# Binder edits against ribosomal protein uL30

The target is large ribosomal subunit protein uL30 from a Flavobacteriia bacterium.

Target sequence: MLLQLQNKEVFQWIKYSTVKINRMETIKIKQIRSAIKRPADQKATIKALGFRRLNHIVEKEVTPQILGMINKVKHLIIVVD

Starting minibinder: GKVDRIFDKVEDYGDDFVDDVEKNAKGNKKKKLKLLKKFVNKLKKVFKKYIKSKKKRKKAIKALNKFARLAAKEEDIDDNFDDFENSLNKILD

Predicted complex (target, then binder):
């Protein structure tokens, strides 16, 4: 689950701390749509995220790279927990 | 492993089938059915090679035949691939 912080906080310092905590935190994602007929870059992203089979769950560290990959294939996956 | 190889082939042959239909069978149902039969036959060979359990292999072929019946009738087969791969995943689990 993404951390959402209040306006009045020291946002820059909390954002940096949250990024460090998110590298220790994980997100569980599940591929729910087939990658067949999808563009090659989306297929590669699915494989790089570690998905092997439809309906299986993978657990990934929350990093800017992983979040960008999730966004690229968000129409094929869901966040679970 | 053997299950990963099966799903790699499902994806590869599924892509080939979709590409072939779009390029070579647009609007031609007879040609689409020919390409669909080719796809089915290719996957039957994969199931025979990598699924050692006769019970699981029979179930996998049944799921493939169901996909083929639906794909023969429908223009948009995305949901059919989802259903097929989910069924196959449960069979091979």

Every structure and binding effect here is computed by a predictive model, not measured.

## Mutant 1: p.Phe7Thr, p.Glu11Asp, p.Asp82Ser

Would these edits strengthen the starting binder's grip?

Prediction: No, they weaken it greatly.

In binder helix 1, Phe7 packs against target Arg53 and Glu11 forms a salt bridge with target Lys43. In helix 4, Asp82 pairs with target Arg33 and hydrogen-bonds to the target's Ser34 backbone. Losing a ring, some reach and a charge together leaves no reliable placement, so the start remains the running best.

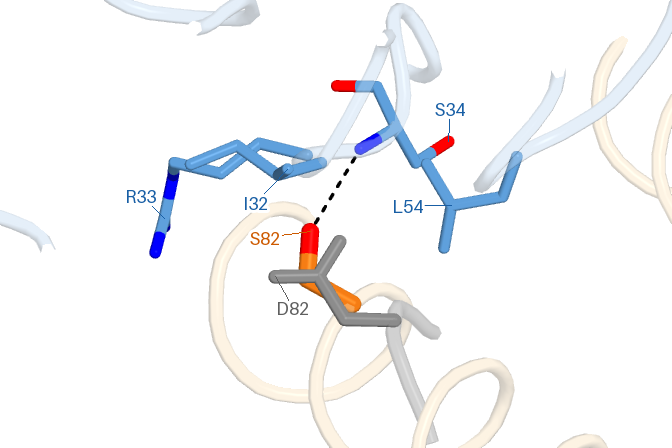
p.Asp82Ser near target Arg33 and Ser34, with the old side chain gray, the new one orange and target residues blue. Here and below, any dashes link polar atoms that lie close in one sampled model; the text goes by what most predictions agree on, which may be fewer bonds.

## Mutant 2: p.Asp4Tyr, p.Asp15Asn, p.Asp82His

Does this combination help, hurt or make no difference?

Prediction: It hurts binding badly.

Binder Asp4 and Asp15, in helix 1, pair with target Arg53 and Lys43. Replacing them and Asp82 strips negative charge from opposite a positive surface, which may explain why the docking becomes uncertain.

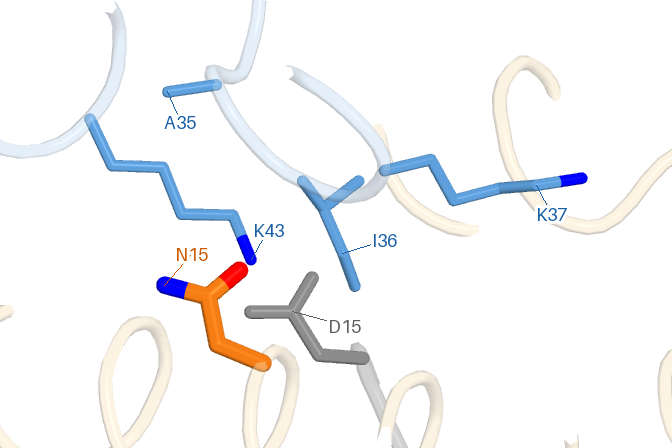
p.Asp15Asn near target Lys37 and Lys43.

## Mutant 3: p.Val18Ile, p.Asp82Thr

Could this pair boost affinity?

Prediction: No, it likely reduces it.

Binder Val18, in helix 1, rests against target Lys37. Isoleucine adds bulk there, while threonine removes the charge facing target Arg33. Without a dependable pose, neither edit can be singled out.

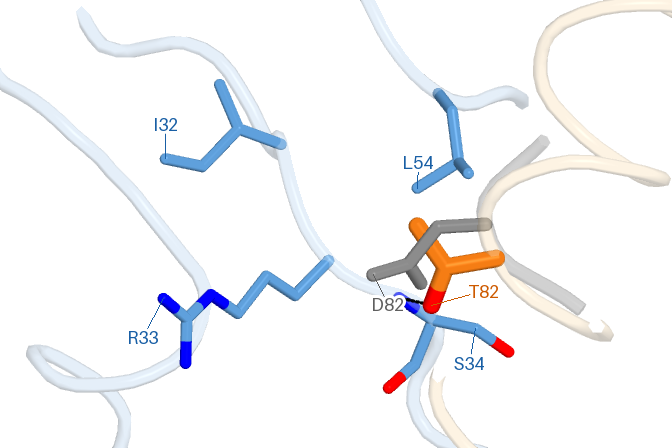
p.Asp82Thr near target Arg33 and Ser34.

## Mutant 4: p.Asp78Glu, p.Asn86Ala

Is this mutant a worse binder than the running best?

Prediction: Yes, it binds worse.

In binder helix 4, Asp78 packs and pairs with target Lys37. The longer glutamate pairs with target Arg33 instead, and leaving Lys37 may be the cost. Binder residue 86 only grazes target Leu54 and Asn55 either way.

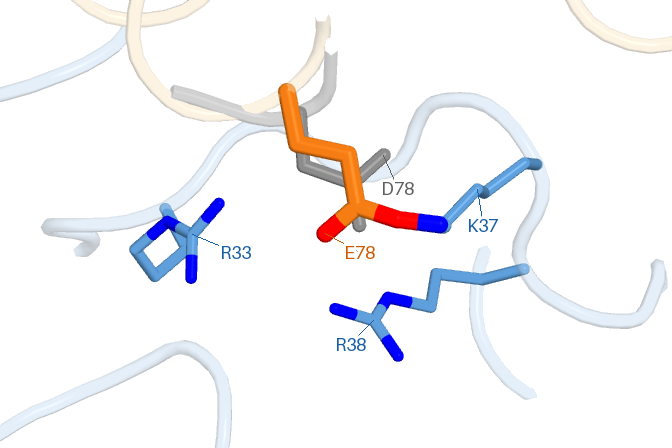
p.Asp78Glu near target Arg33, Lys37 and Arg38.

## Mutant 5: p.Glu11Val, p.Asp78Glu, p.Asn89Thr

Is this mutant the better binder?

Prediction: Yes, it binds better and becomes the running best.

Binder Glu78 now bridges to target Arg33, Lys37 and Arg38, so its effect seems to depend on accompanying edits. Val11 gives up the bridge to target Lys43 and brushes Ile36. Thr89, in helix 4, stops packing on target Arg53 but keeps the hydrogen bond to Leu54's backbone.

Elsewhere, binder Glu22 gains target Lys37, and binder Asp93 gains target Arg53 and His56. These wider contacts may outweigh the losses, though no edit earns the credit alone.

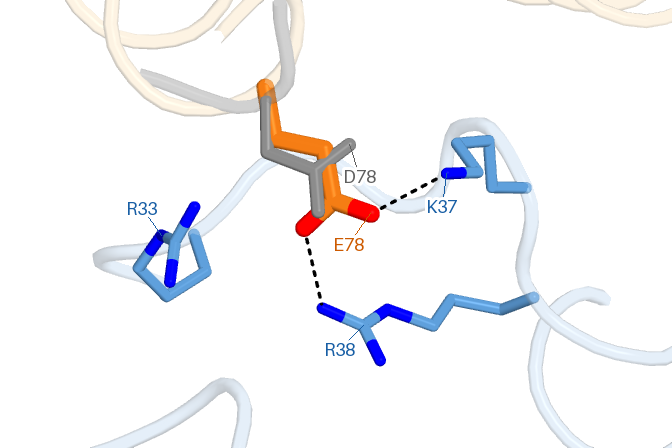
p.Asp78Glu beside target Arg33, Lys37 and Arg38.

## Mutant 6: p.Asn86Ala

What does p.Asn86Ala do to binding?

Prediction: It enhances binding and is carried forward.

Like asparagine, alanine scarcely reaches target Leu54 and Asn55, but binder Phe81 gains packing against target Ser34. Alanine favors helices and may steady helix 4, although that did not suffice in mutant 4.

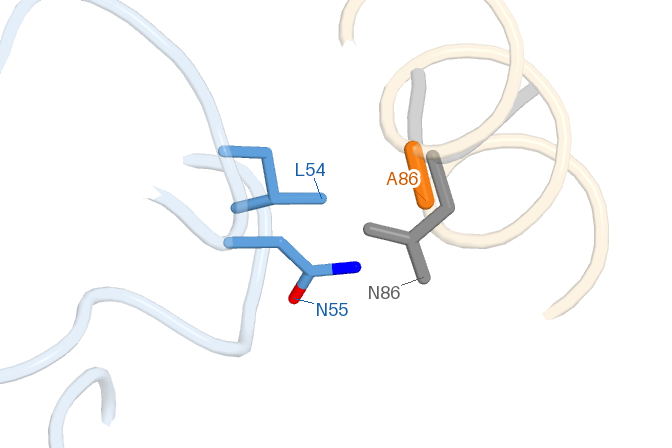
p.Asn86Ala near target Leu54 and Asn55.

## Mutant 7: p.Tyr13His

Would p.Tyr13His tighten the grip?

Prediction: No, binding stays roughly where it was.

Neither ring makes lasting target contact from this helix 1 position, which fits the outcome. The running best keeps tyrosine.

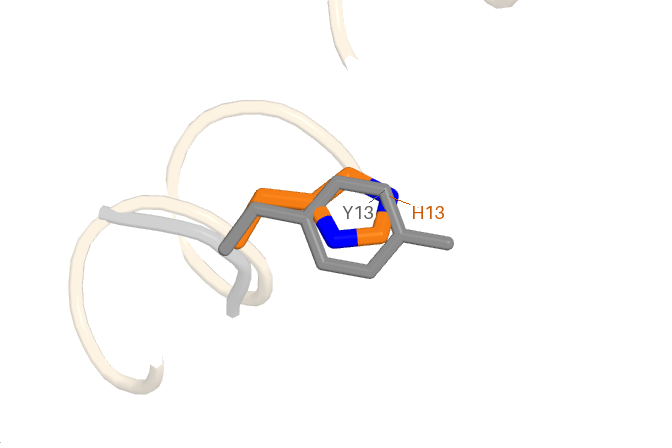
p.Tyr13His, with no target residue close enough to draw.

## Mutant 8: p.Asp4Glu, p.Glu85Lys, p.Ala86Glu

Are these edits helpful, harmful or neutral?

Prediction: Very harmful to binding.

In the running best, Asp4 pairs with target Arg52, while Glu85, in helix 4, hydrogen-bonds to target Ser34 and packs against Leu54. The mutant has no trustworthy pose. Lys85 brings positive charge toward a positive target, a plausible cause, but lengthening residues 4 and 86 could also contribute.

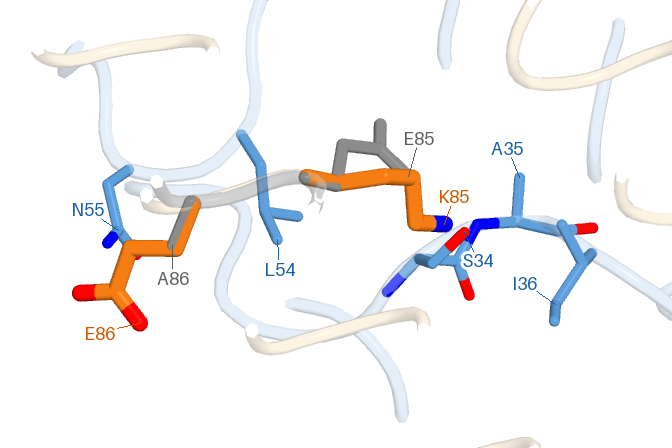
p.Glu85Lys and p.Ala86Glu, overlaid on the earlier pose, near target Ser34, Leu54 and Asn55.

## Mutant 9: p.Glu22Asp, p.Phe81Asn, p.Asp82Glu

Could these edits raise affinity?

Prediction: No, they likely lower it.

The shorter Asp22, in binder helix 1, loses target Lys37. Replacing Phe81 in helix 4 with small, polar asparagine gives up packing on target Ser34 and most contact with Ile36. Glu82 keeps aspartate's contacts and adds packing, but binder Asp79 loses target Arg33. The losses apparently dominate.

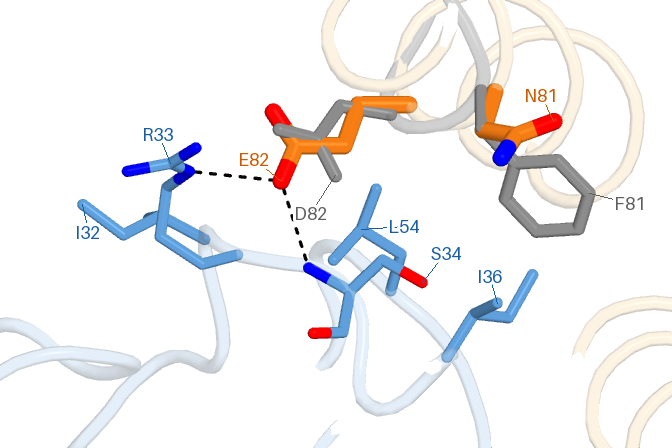
p.Phe81Asn and p.Asp82Glu near target Arg33, Ser34 and Ile36.

## Mutant 10: p.Phe7Met, p.Asp8Asn, p.Asp82Thr

Does this mutant bind worse than the running best?

Prediction: Yes, far worse.

Flexible methionine replaces the ring against target Arg53. The other edits remove the charges that pair binder Asp8, in helix 1, with target Lys47 and Asp82 with target Arg33. The placement becomes unreliable, and any of these changes could be responsible.

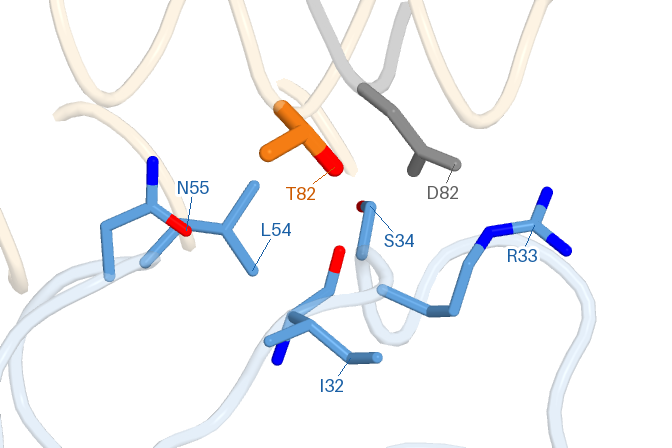
p.Asp82Thr, overlaid on the earlier pose, near target Arg33 and Ser34.

## Mutant 11: p.Asp82Arg, p.Leu92Tyr

Does this pair make the better binder?

Prediction: No, a much worse one.

Arginine puts a like charge where aspartate paired with target Arg33. Tyrosine enlarges binder residue 92, in helix 4, which only skimmed target Arg53. Repulsion is a reasonable suspect, but no clear docking emerges to support it.

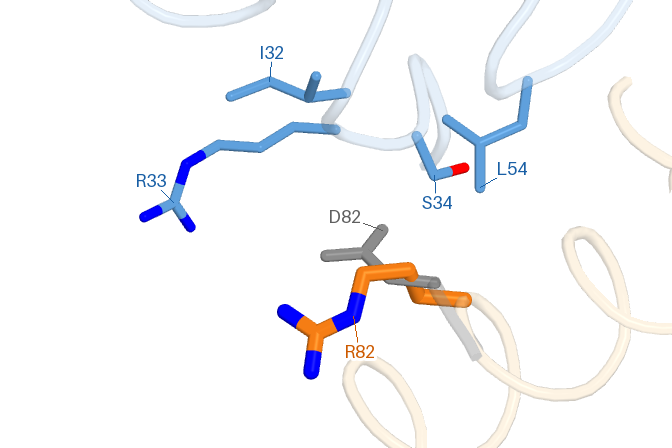
p.Asp82Arg near target Arg33 and Ser34.

## Mutant 12: p.Val18Ile, p.Lys34Arg, p.Asp82Thr

What is the binding consequence of these edits?

Prediction: Enhanced binding, and all three are kept.

Binder Ile18 retains target Lys37 and adds hydrophobic packing against Ile36. Thr82 loses target Arg33 but preserves the hydrogen bond to Ser34's backbone, while Phe81 slips off Ser34. Binder residue 34, in helix 2, has no steady target contact either way.

The edits at 18 and 82 fared worse in mutant 3, so the intervening edits or p.Lys34Arg presumably make the difference.

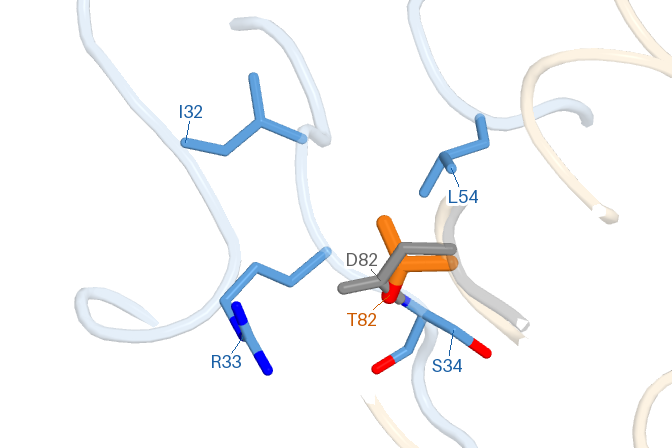
p.Asp82Thr beside target Arg33 and Ser34.

## Mutant 13: p.Ile6Val, p.Asn80Leu

Would this pair strengthen the binder's hold?

Prediction: Yes, and it becomes the running best.

Neither binder position, in helices 1 and 4 respectively, steadily touches the target before or after. Yet binder Asp4 gains packing against target Arg53, and Glu85 against target Ser34. The helices may settle differently, but the contacts do not show why.

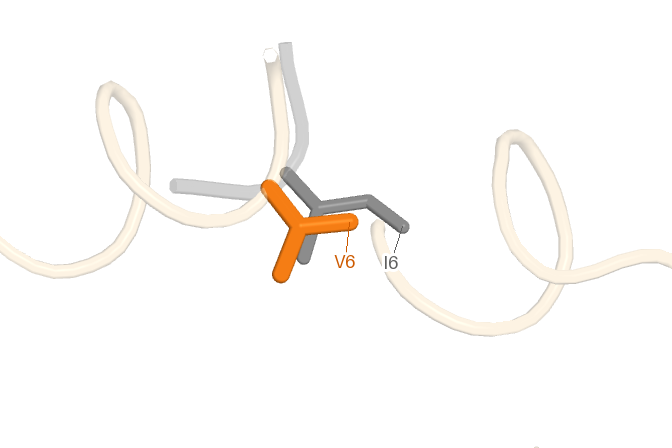
p.Ile6Val, with no target residue close enough to draw.

## Mutant 14: p.Phe7Met, p.Thr82Asp

Do these edits help, hurt or change nothing?

Prediction: They hurt binding greatly.

Asp82 restores the bridge to target Arg33, and Met7 still packs against target Arg53. However, binder Asp4 loses its packing on Arg53, and Ile18 loses target Ile36. Phenylalanine's flat ring may support the arginine better than methionine does, though the two edits cannot be separated.

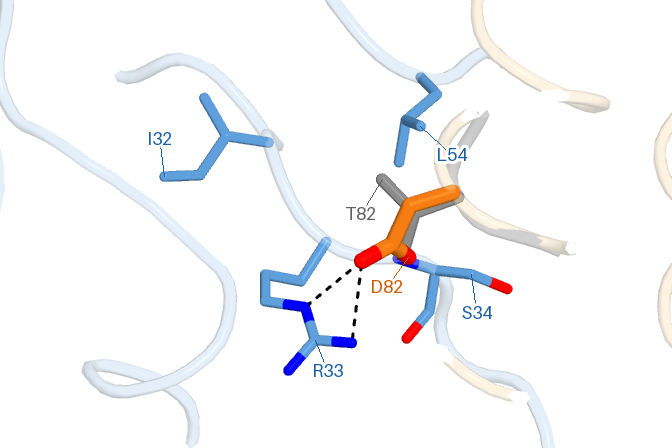
p.Thr82Asp near target Arg33 and Ser34.

## Mutant 15: p.Glu78Trp, p.Phe81Glu, p.Leu92Lys

Could this combination increase affinity?

Prediction: No, it likely falls sharply.

Tryptophan removes binder Glu78's charge from beside target Arg38. Glutamate replaces the Phe81 ring against hydrophobic target Ile36. Lysine adds positive charge where Leu92's backbone hydrogen-bonds to target Arg53. Each looks chemically mismatched, and the model finds no convincing pose.

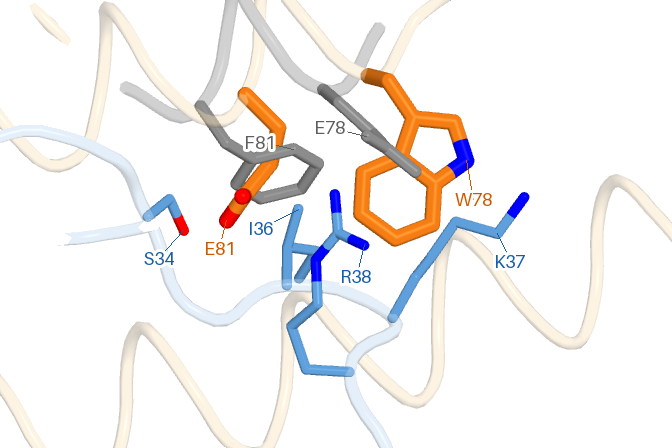
p.Glu78Trp and p.Phe81Glu, overlaid on the earlier pose, near target Ile36, Lys37 and Arg38.

## Mutant 16: p.Thr89Ile

Is the binder worse after p.Thr89Ile?

Prediction: Yes, it binds far worse.

Isoleucine still packs against target Leu54 but lacks threonine's hydroxyl, and the hydrogen bond to Leu54's backbone disappears. Binder Asp79 and Thr82 also lose target Arg33, and Asp4 stops packing on target Arg53, though Asp15 gains packing on target Ile36. This lone edit suggests that the hydrogen bond anchors helix 4.

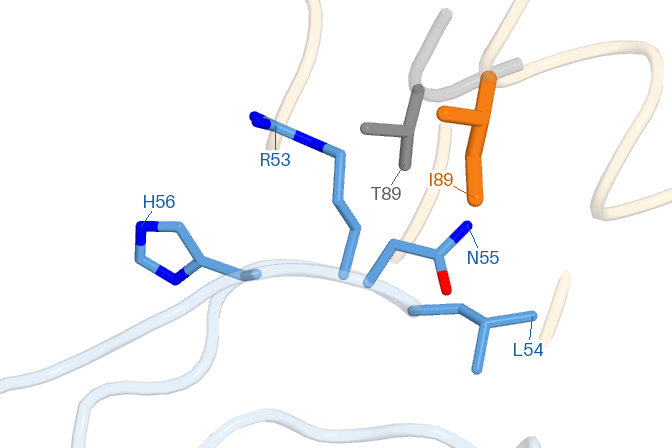
p.Thr89Ile near target Arg53, Leu54 and His56.

## Mutant 17: p.Phe7Glu, p.Thr89Tyr

Does this mutant outperform the running best?

Prediction: No, it binds far worse.

Glutamate could pair with target Arg53, but it sacrifices the ring packed there. Tyrosine has a hydroxyl, though probably too far out to replace threonine's at the target's Leu54 backbone. The docking is too uncertain to check either idea.

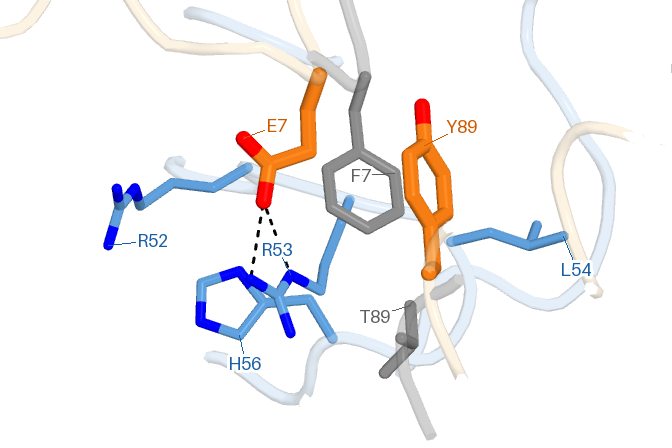
p.Phe7Glu and p.Thr89Tyr near target Arg53 and Leu54.

## The overall best

Mutant 13 is predicted to bind far better than the start, with a confidently modelled interface. It carries p.Ile6Val, p.Glu11Val, p.Val18Ile, p.Lys34Arg, p.Asp78Glu, p.Asn80Leu, p.Asp82Thr, p.Asn86Ala and p.Asn89Thr.

Final sequence: GKVDRVFDKVVDYGDDFIDDVEKNAKGNKKKKLRLLKKFVNKLKKVFKKYIKSKKKRKKAIKALNKFARLAAKEEDIEDLFTDFEASLTKILD

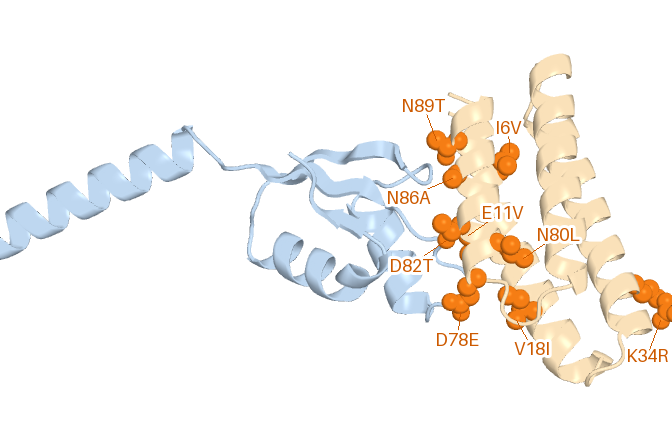
The final complex, with the target pale blue, the binder pale orange and side chains that differ from the start as orange spheres.

## What this target wants

The predictions favor acidic side chains on and just beyond binder helices 1 and 4. Asp4 and Asp93 meet target Arg53, Asp15 meets Lys43, Glu22 meets Lys37, Glu78 meets Arg38 and Asp79 meets Arg33.

They also favor hydrophobic Val11, Ile18 and Phe81 around target Ile36, and the Phe7 ring against target Arg53. Binder Thr82 and Glu85 hydrogen-bond to target Ser34, with alanine preferred alongside at 86. The clearest need is a small hydrogen-bonding residue at 89, such as threonine, for the target's Leu54 backbone.

The predictions disfavor isoleucine at 89 and, on the weaker evidence of combined edits, replacing either phenylalanine or adding positive charge at 82, 85 or 92. A salt bridge alone is no guarantee: those at binder positions 11 and 82 are both given up in mutants predicted to bind better.